User: The target is a coiled coil domain-containing protein from Malaciobacter, or possibly one domain of it: MTKKELYEKKIEGRLQELKDEISILKTRVDNAKTEVKLEYVNQLENLKNLEQIAEKNLDEFKNKSDDTWEKFKENIEESWDKLSCEITQLKKKFKENE

The starting design is a 79-residue minibinder: QNNDDIIIMFNFFTFFLLLDFIERRRRRAAESGGGDDEEEEALADILRAAQIANNANQAVEDNPDLAEQLMSDMRSFFQ

This is the structural model for those sequences.
């Protein structure tokens, strides 16, 4: 098994985690109060869209040459360990002018 | 590096960022007792984070030149 194939399996594993999260979140949205339920159903579509994008990109990644994916892998792994705090800062950046 | 590779890289970057957030937010809610109010707050936070990730992905799809700037901003925040 090549190093690229091992990384593909890692991405597939993370993709399955998102699918499982979508299922869990759907149950909670279905049980949400009527006032916010429609809004939450619409927002859940954002997660489903991200899952669909990740599947499409995984297929494209499988077709990439070894040289291209090595650069991609280095960028992802360099960022991976530090990502947990950045969602808050990303939210601030995209909430501009509230 | 071509624009398609940049878009794919950025999409996976935001994807992994979001998964990390979801895991940590659920852990925080569970450690705070896991009541209905804590779970509702976690749900709202997760859904907002997903919208932010979608918006970032769309911005890069519309203009791949933004990808390096947005990734650089995120790296700066990690330091």
């Amino acid at each position: 098994m090549t190093k690229k194939e091992l990384y593909e399996k890692k991405i597939e594993g993370r993709l399955q985690e998102l699918k499982d999260e979508i299922s869990i979140l759907k149950t909670r949205v279905d049980n949400a109060k009527t006032e916010v339920k429609l809004e939450y159903v619409n927002q859940l579509e954002n997660l489903k869209n991200l899952e669909q994008i990740a599947e499409k990109n995984l297929d494209e990644f499988k077709n990439k040459s070894d040289d291209t994916w090595e650069k991609f892998k280095e960028n992802i792994e360099e960022s991976w360990d530090k990502l947990s705090c950045e969602i808050t800062q990303l939210k601030k950046k995209f909430k501009e002018n509230e | 590096q071509n624009n398609d590779d940049i878009i794919i890289m950025f999409n996976f970057f935001t994807f992994f960022l979001l998964l990390d957030f979801i895991e940590r937010r659920r852990r925080r809610a569970a450690e705070s007792g896991g009541g209905d109010d804590e779970e509702e707050e976690a749900l709202a936070d997760i859904l907002r984070a997903a919208q932010i990730a979608n918006n970032a992905n769309q911005a890069v799809e519309d203009n791949p030149d933004l990808a390096e700037q947005l990734m650089s901003d995120m790296r700066s925040f990690f330091q």

Where does it sit?

Advisor: Mainly its first two helices lie against the target's helices, on a surface mixing hydrophobic and charged side chains. Every structure and binding effect described here is computed, not measured. Each step is compared with the parent sequence, the best design so far.

User: What does the binder mutation pair F12L/L17F do?

Advisor: It is predicted to be tolerated, and the parent sequence stays. In binder helix 1, L12 keeps the phenylalanine's contacts with target I11, N57 and F72 but loses L58. F17 touches target L83 and I87, as leucine does.

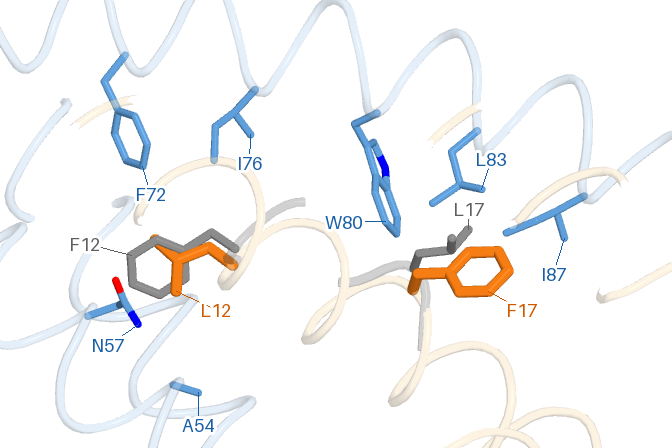
F12L/L17F near target F72, L83 and I87, with old side chains gray, new ones orange and target residues blue. Each close-up shows one of several predicted models, with close polar atoms joined by dashes; the description keeps to bonds found in a majority of the models.

User: And A56M, in helix 2?

Advisor: Predicted affinity is about unchanged, so it is not kept. Neither alanine nor methionine makes steady contact with the target here.

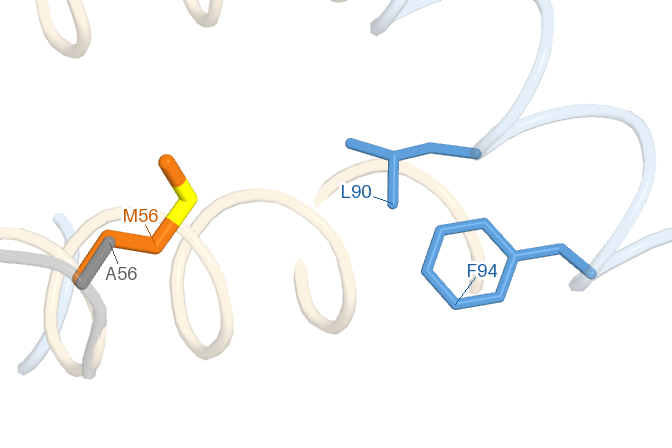
A56M with target L90 and F94.

User: How does L19Y fare?

Advisor: It ranks worse and is dropped. Binder L19 rests against target R14 and L18, whereas the tyrosine variant cannot be placed reliably. The ring may be too bulky, but no contacts are available to confirm that.

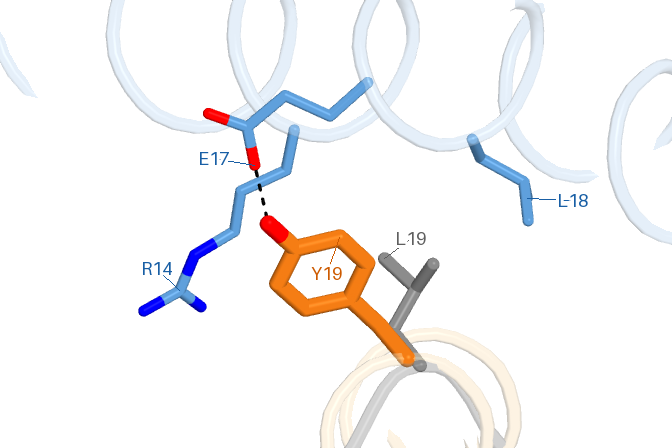
L19Y with target R14, E17 and L18.

User: What about F16D?

Advisor: The design is predicted to bind more tightly and becomes the parent sequence. The phenylalanine lies against target R14, I76 and W80; aspartate instead forms a salt bridge and a backbone hydrogen bond with R14. Pairing with that positive charge plausibly outweighs the lost hydrophobic contact. The binder also shifts, bringing its M9 to target I76 and moving its F12 from L58 and F72 toward Y7.

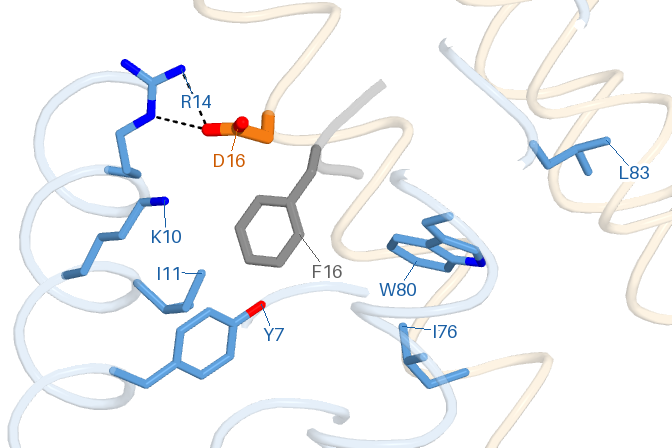
F16D with target R14, I76 and W80.

User: What happens with M9I/E40I?

Advisor: Predicted affinity falls sharply, and the pair is discarded. In the parent sequence, M9 sits against target F72, I76 and W80, while helix 2's E40 grazes A32, V36 and Y40. The variant has no dependable pose, and neither mutation can be blamed separately.

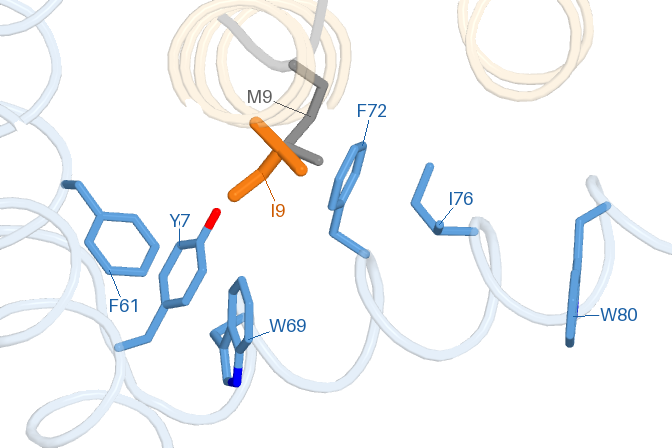
M9I with target F72, I76 and W80.

User: And A44R?

Advisor: It is predicted to be harmless, though it is not adopted. Binder A44 touches target Y40, and arginine only brushes it, suggesting that this contact contributes little.

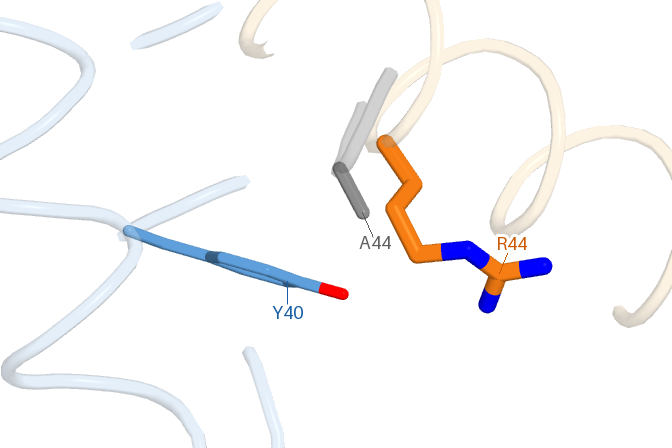
A44R with target Y40.

User: What does I8M do?

Advisor: It is predicted to be advantageous and is carried forward. Binder I8 touches only target N57 in this parent sequence. With a shift in pose, methionine also reaches E60, F61 and K64, probably because its long, unbranched chain can stretch along the surface.

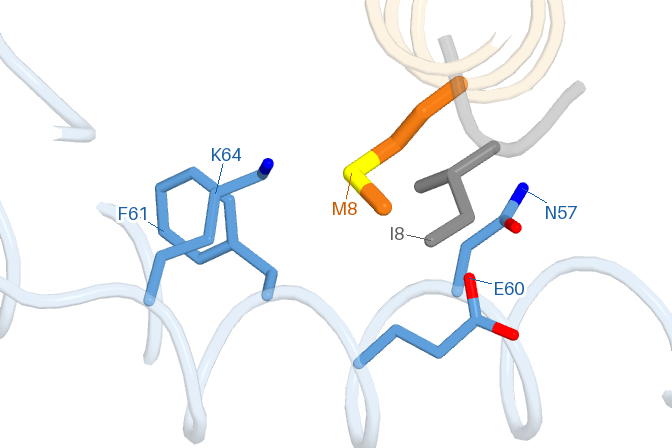
I8M with target N57, E60, F61 and K64.

User: How about F15L?

Advisor: Predicted affinity rises, and the mutation joins the parent sequence. The binder's leucine keeps target R14 and L18 but gives up the ring's contacts with target L15 and A54. The smaller side chain may let the helix settle differently: the pose moves, binder D5 hydrogen-bonds to target N75, and binder M8 reaches F72.

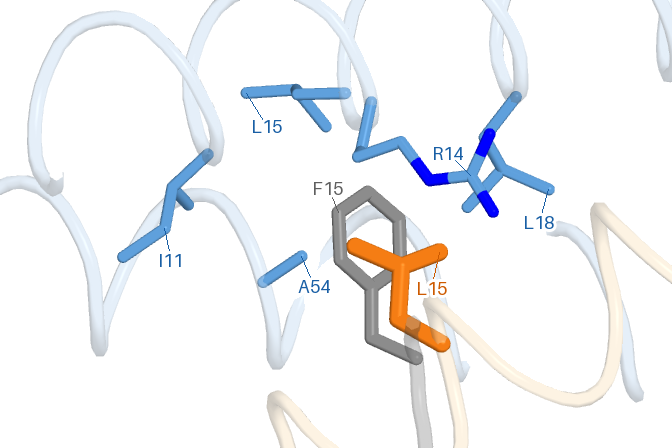
F15L with target R14, L15, L18 and A54.

User: What comes of M9F?

Advisor: It ranks about level, leaving the parent sequence as it is. Binder M9 now touches only target I76, and phenylalanine adds F72 as the pose shifts. That extra aromatic contact brings no clear predicted gain.

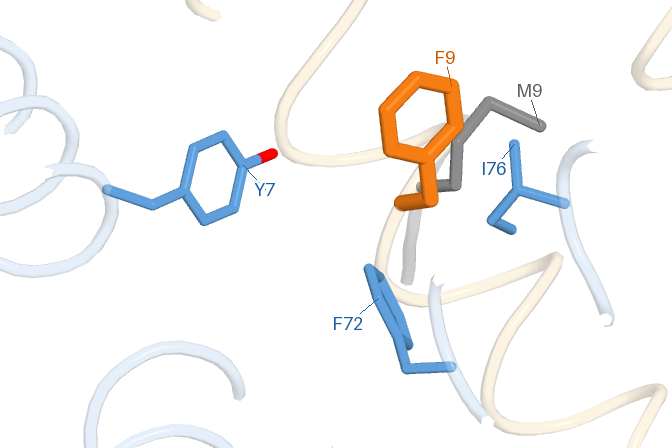
M9F with target Y7, F72 and I76.

User: And F12Y/Q69L?

Advisor: The pair is predicted to be tolerated and is not retained. Binder F12 contacts target Y7, I11 and N57; tyrosine keeps I11 and trades the others for R14. Position 69, in binder helix 3, has no lasting target contact with either side chain.

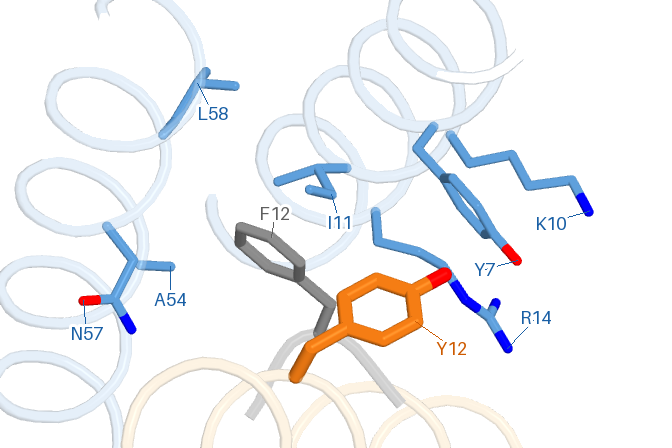
F12Y with target Y7, I11, R14 and N57.

User: What about M9F/A53M?

Advisor: Together they are predicted to be helpful, giving a new parent sequence. Binder F9 extends methionine's I76 contact to target F72 and W80. In helix 2, M53 touches target L50, as alanine does. Since M9F alone is neutral on the same background, A53M appears to make the difference, at least alongside F9, perhaps by covering L50 more fully.

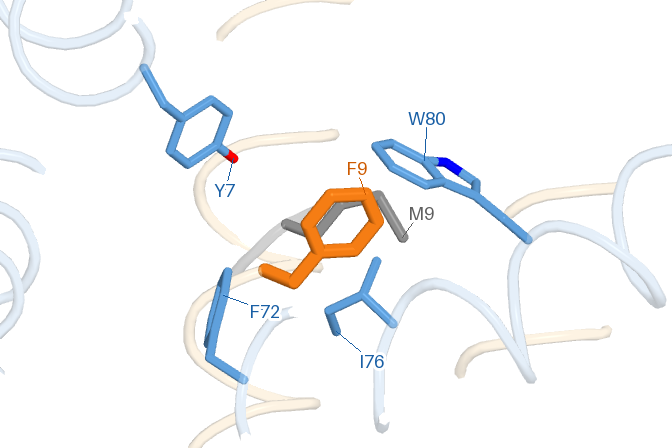
M9F with target F72, I76 and W80.

User: How does A50W do?

Advisor: It is predicted to be strongly damaging and is rejected. Binder A50 sits against target L47. Tryptophan adds target L50, but the binder moves, losing the hydrogen bond from its D5 to N75 and the contacts of its F9 with I76 and its N11 with I53. Although new contacts form, the large ring seems to push the binder out of its favored position.

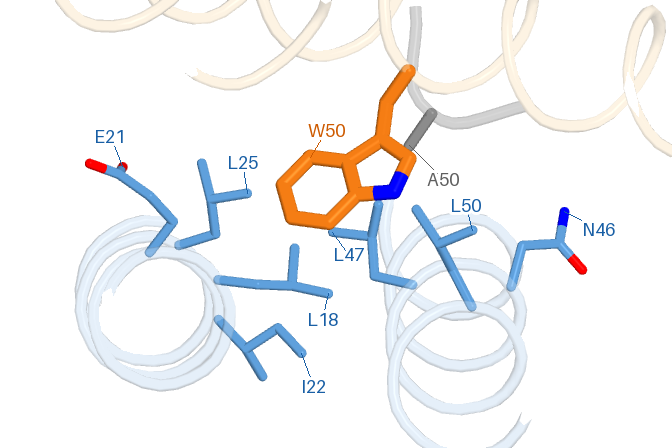
A50W with target L25, L47 and L50.

User: And D5N?

Advisor: The variant is predicted to bind more weakly, so D5 stays. This helix 1 aspartate forms a salt bridge with target K64, hydrogen-bonds to N75 and touches F72. Asparagine keeps F72, but offers K64 only a hydrogen bond and loses N75. With shape nearly unchanged, the missing charge is the likely cause.

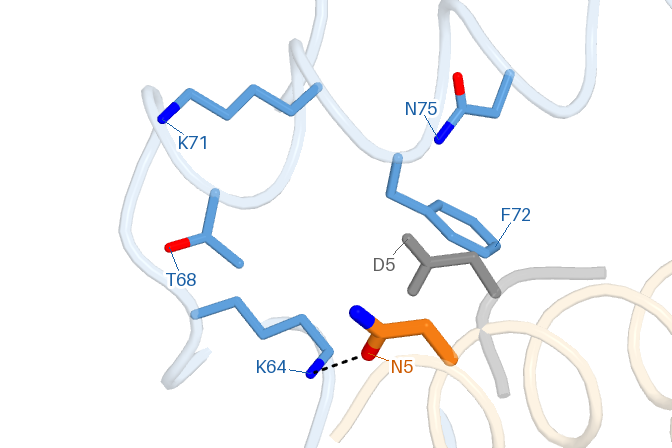
D5N with target K64, F72 and N75.

User: What does F12L/S72R do?

Advisor: It ranks far worse and is set aside. Binder F12 now touches target Y7, I11, N57 and F61, of which leucine keeps only I11. In helix 3, both S72 and R72 merely skim target L83 and E86. Binder D5 also loses N75, and binder M71 loses L83. F12L is tolerated with L17F in the starting design, so the cost could reflect the changed surroundings, S72R, or both.

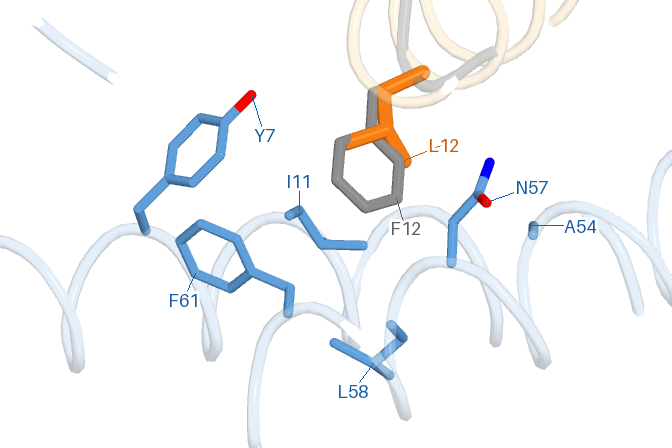
F12L with target Y7, I11, N57 and F61.

User: What about F9R?

Advisor: Predicted affinity falls steeply, and F9 remains. Arginine keeps target I76 but loses F72 and W80. A charged side chain probably suits this hydrophobic patch much less than phenylalanine or methionine.

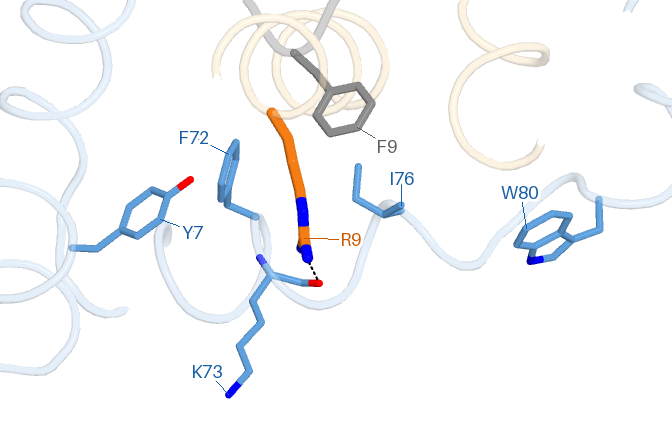
F9R with target F72, I76 and W80.

User: And D5S/L47I?

Advisor: The pair is predicted to be very harmful and is not kept. Serine at binder position 5 retains target F72 but loses K64 and N75. In helix 2, L47 lies against target Y40, Q43 and L44, while isoleucine reaches only Q43. Binder E40 also loses its hydrogen bond to Y40. Both mutations remove contacts, and their shares cannot be separated.

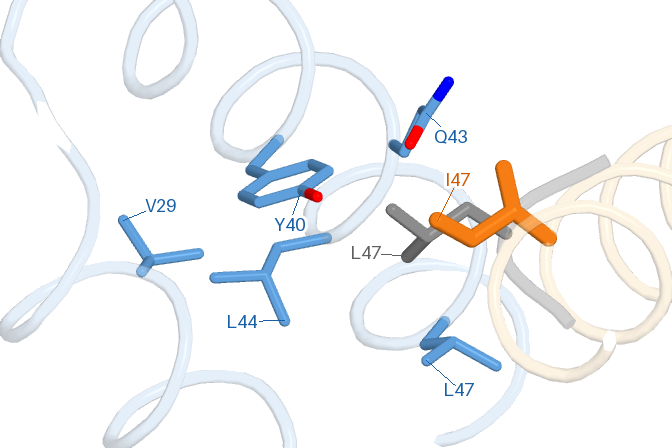
L47I with target Y40, Q43 and L44.

User: How does E39D fare?

Advisor: It ranks worse, so the parent sequence stands. Binder E39, in helix 2, forms a salt bridge with target R28. Aspartate has the same charge but hardly reaches R28, presumably because it is one carbon shorter.

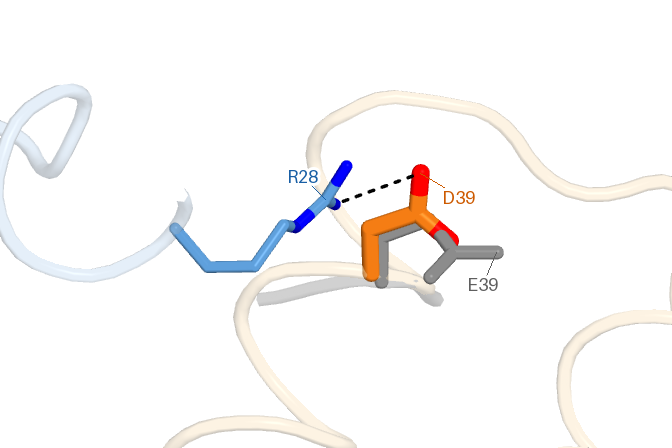
E39D with target R28, the old binder laid onto the new pose.

User: What happens with D5V/R26K?

Advisor: This design is predicted to bind more weakly and is dropped. Valine touches target F72 but lacks aspartate's links to K64 and N75. Binder K26 preserves arginine's salt bridge with target E21 and no longer sits near the like-charged R28. Elsewhere, binder F9 loses I76 and binder I46 loses L25. Given D5N's result, losing the aspartate is a plausible cause, though R26K is not tested alone.

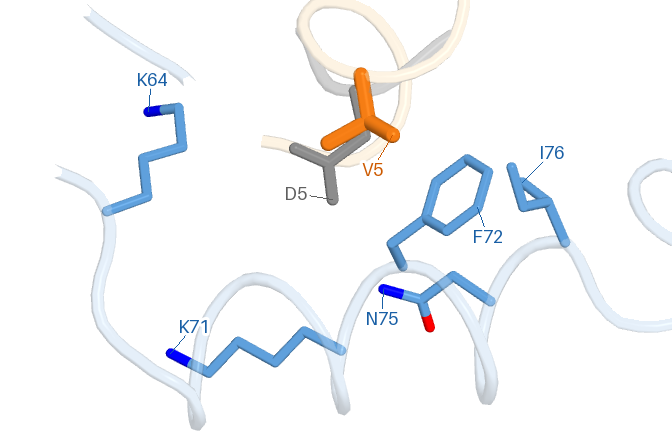
D5V with target K64, F72 and N75.

User: Which design is best overall?

Advisor: The one carrying I8M/M9F/F15L/F16D/A53M, which ranks far better than the start and has a confidently predicted interface: QNNDDIIMFFNFFTLDLLLDFIERRRRRAAESGGGDDEEEEALADILRAAQIMNNANQAVEDNPDLAEQLMSDMRSFFQ

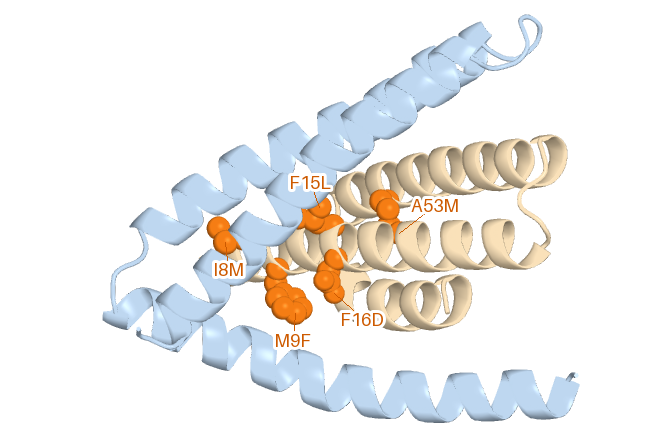
The final complex, with the target pale blue, the binder pale orange and side chains that differ from the start as orange spheres.

User: What does this target want from a binder?

Advisor: The predictions favor acidic side chains that reach the target's basic ones: binder D5 for K64, D16 for R14 and the longer E39 for R28. They also favor hydrophobic side chains of suitable size. In helix 1, these are a flexible M8 near target F61, F9 against F72, I76 and W80, and leucines at 15 and 19 beside R14 and L18. In helix 2, they are a small A50 against target L47 and, together with F9, M53 against target L50. Keeping an aromatic ring at binder position 12 and leucine at 47 looks prudent, though that evidence comes from paired mutations.

The predictions argue against removing the charge at binder position 5, adding arginine at 9, shortening E39, or placing large rings at 19 or 50. The mutations tried at 44, 56 and 69, which have little or no target contact, bring no predicted gain.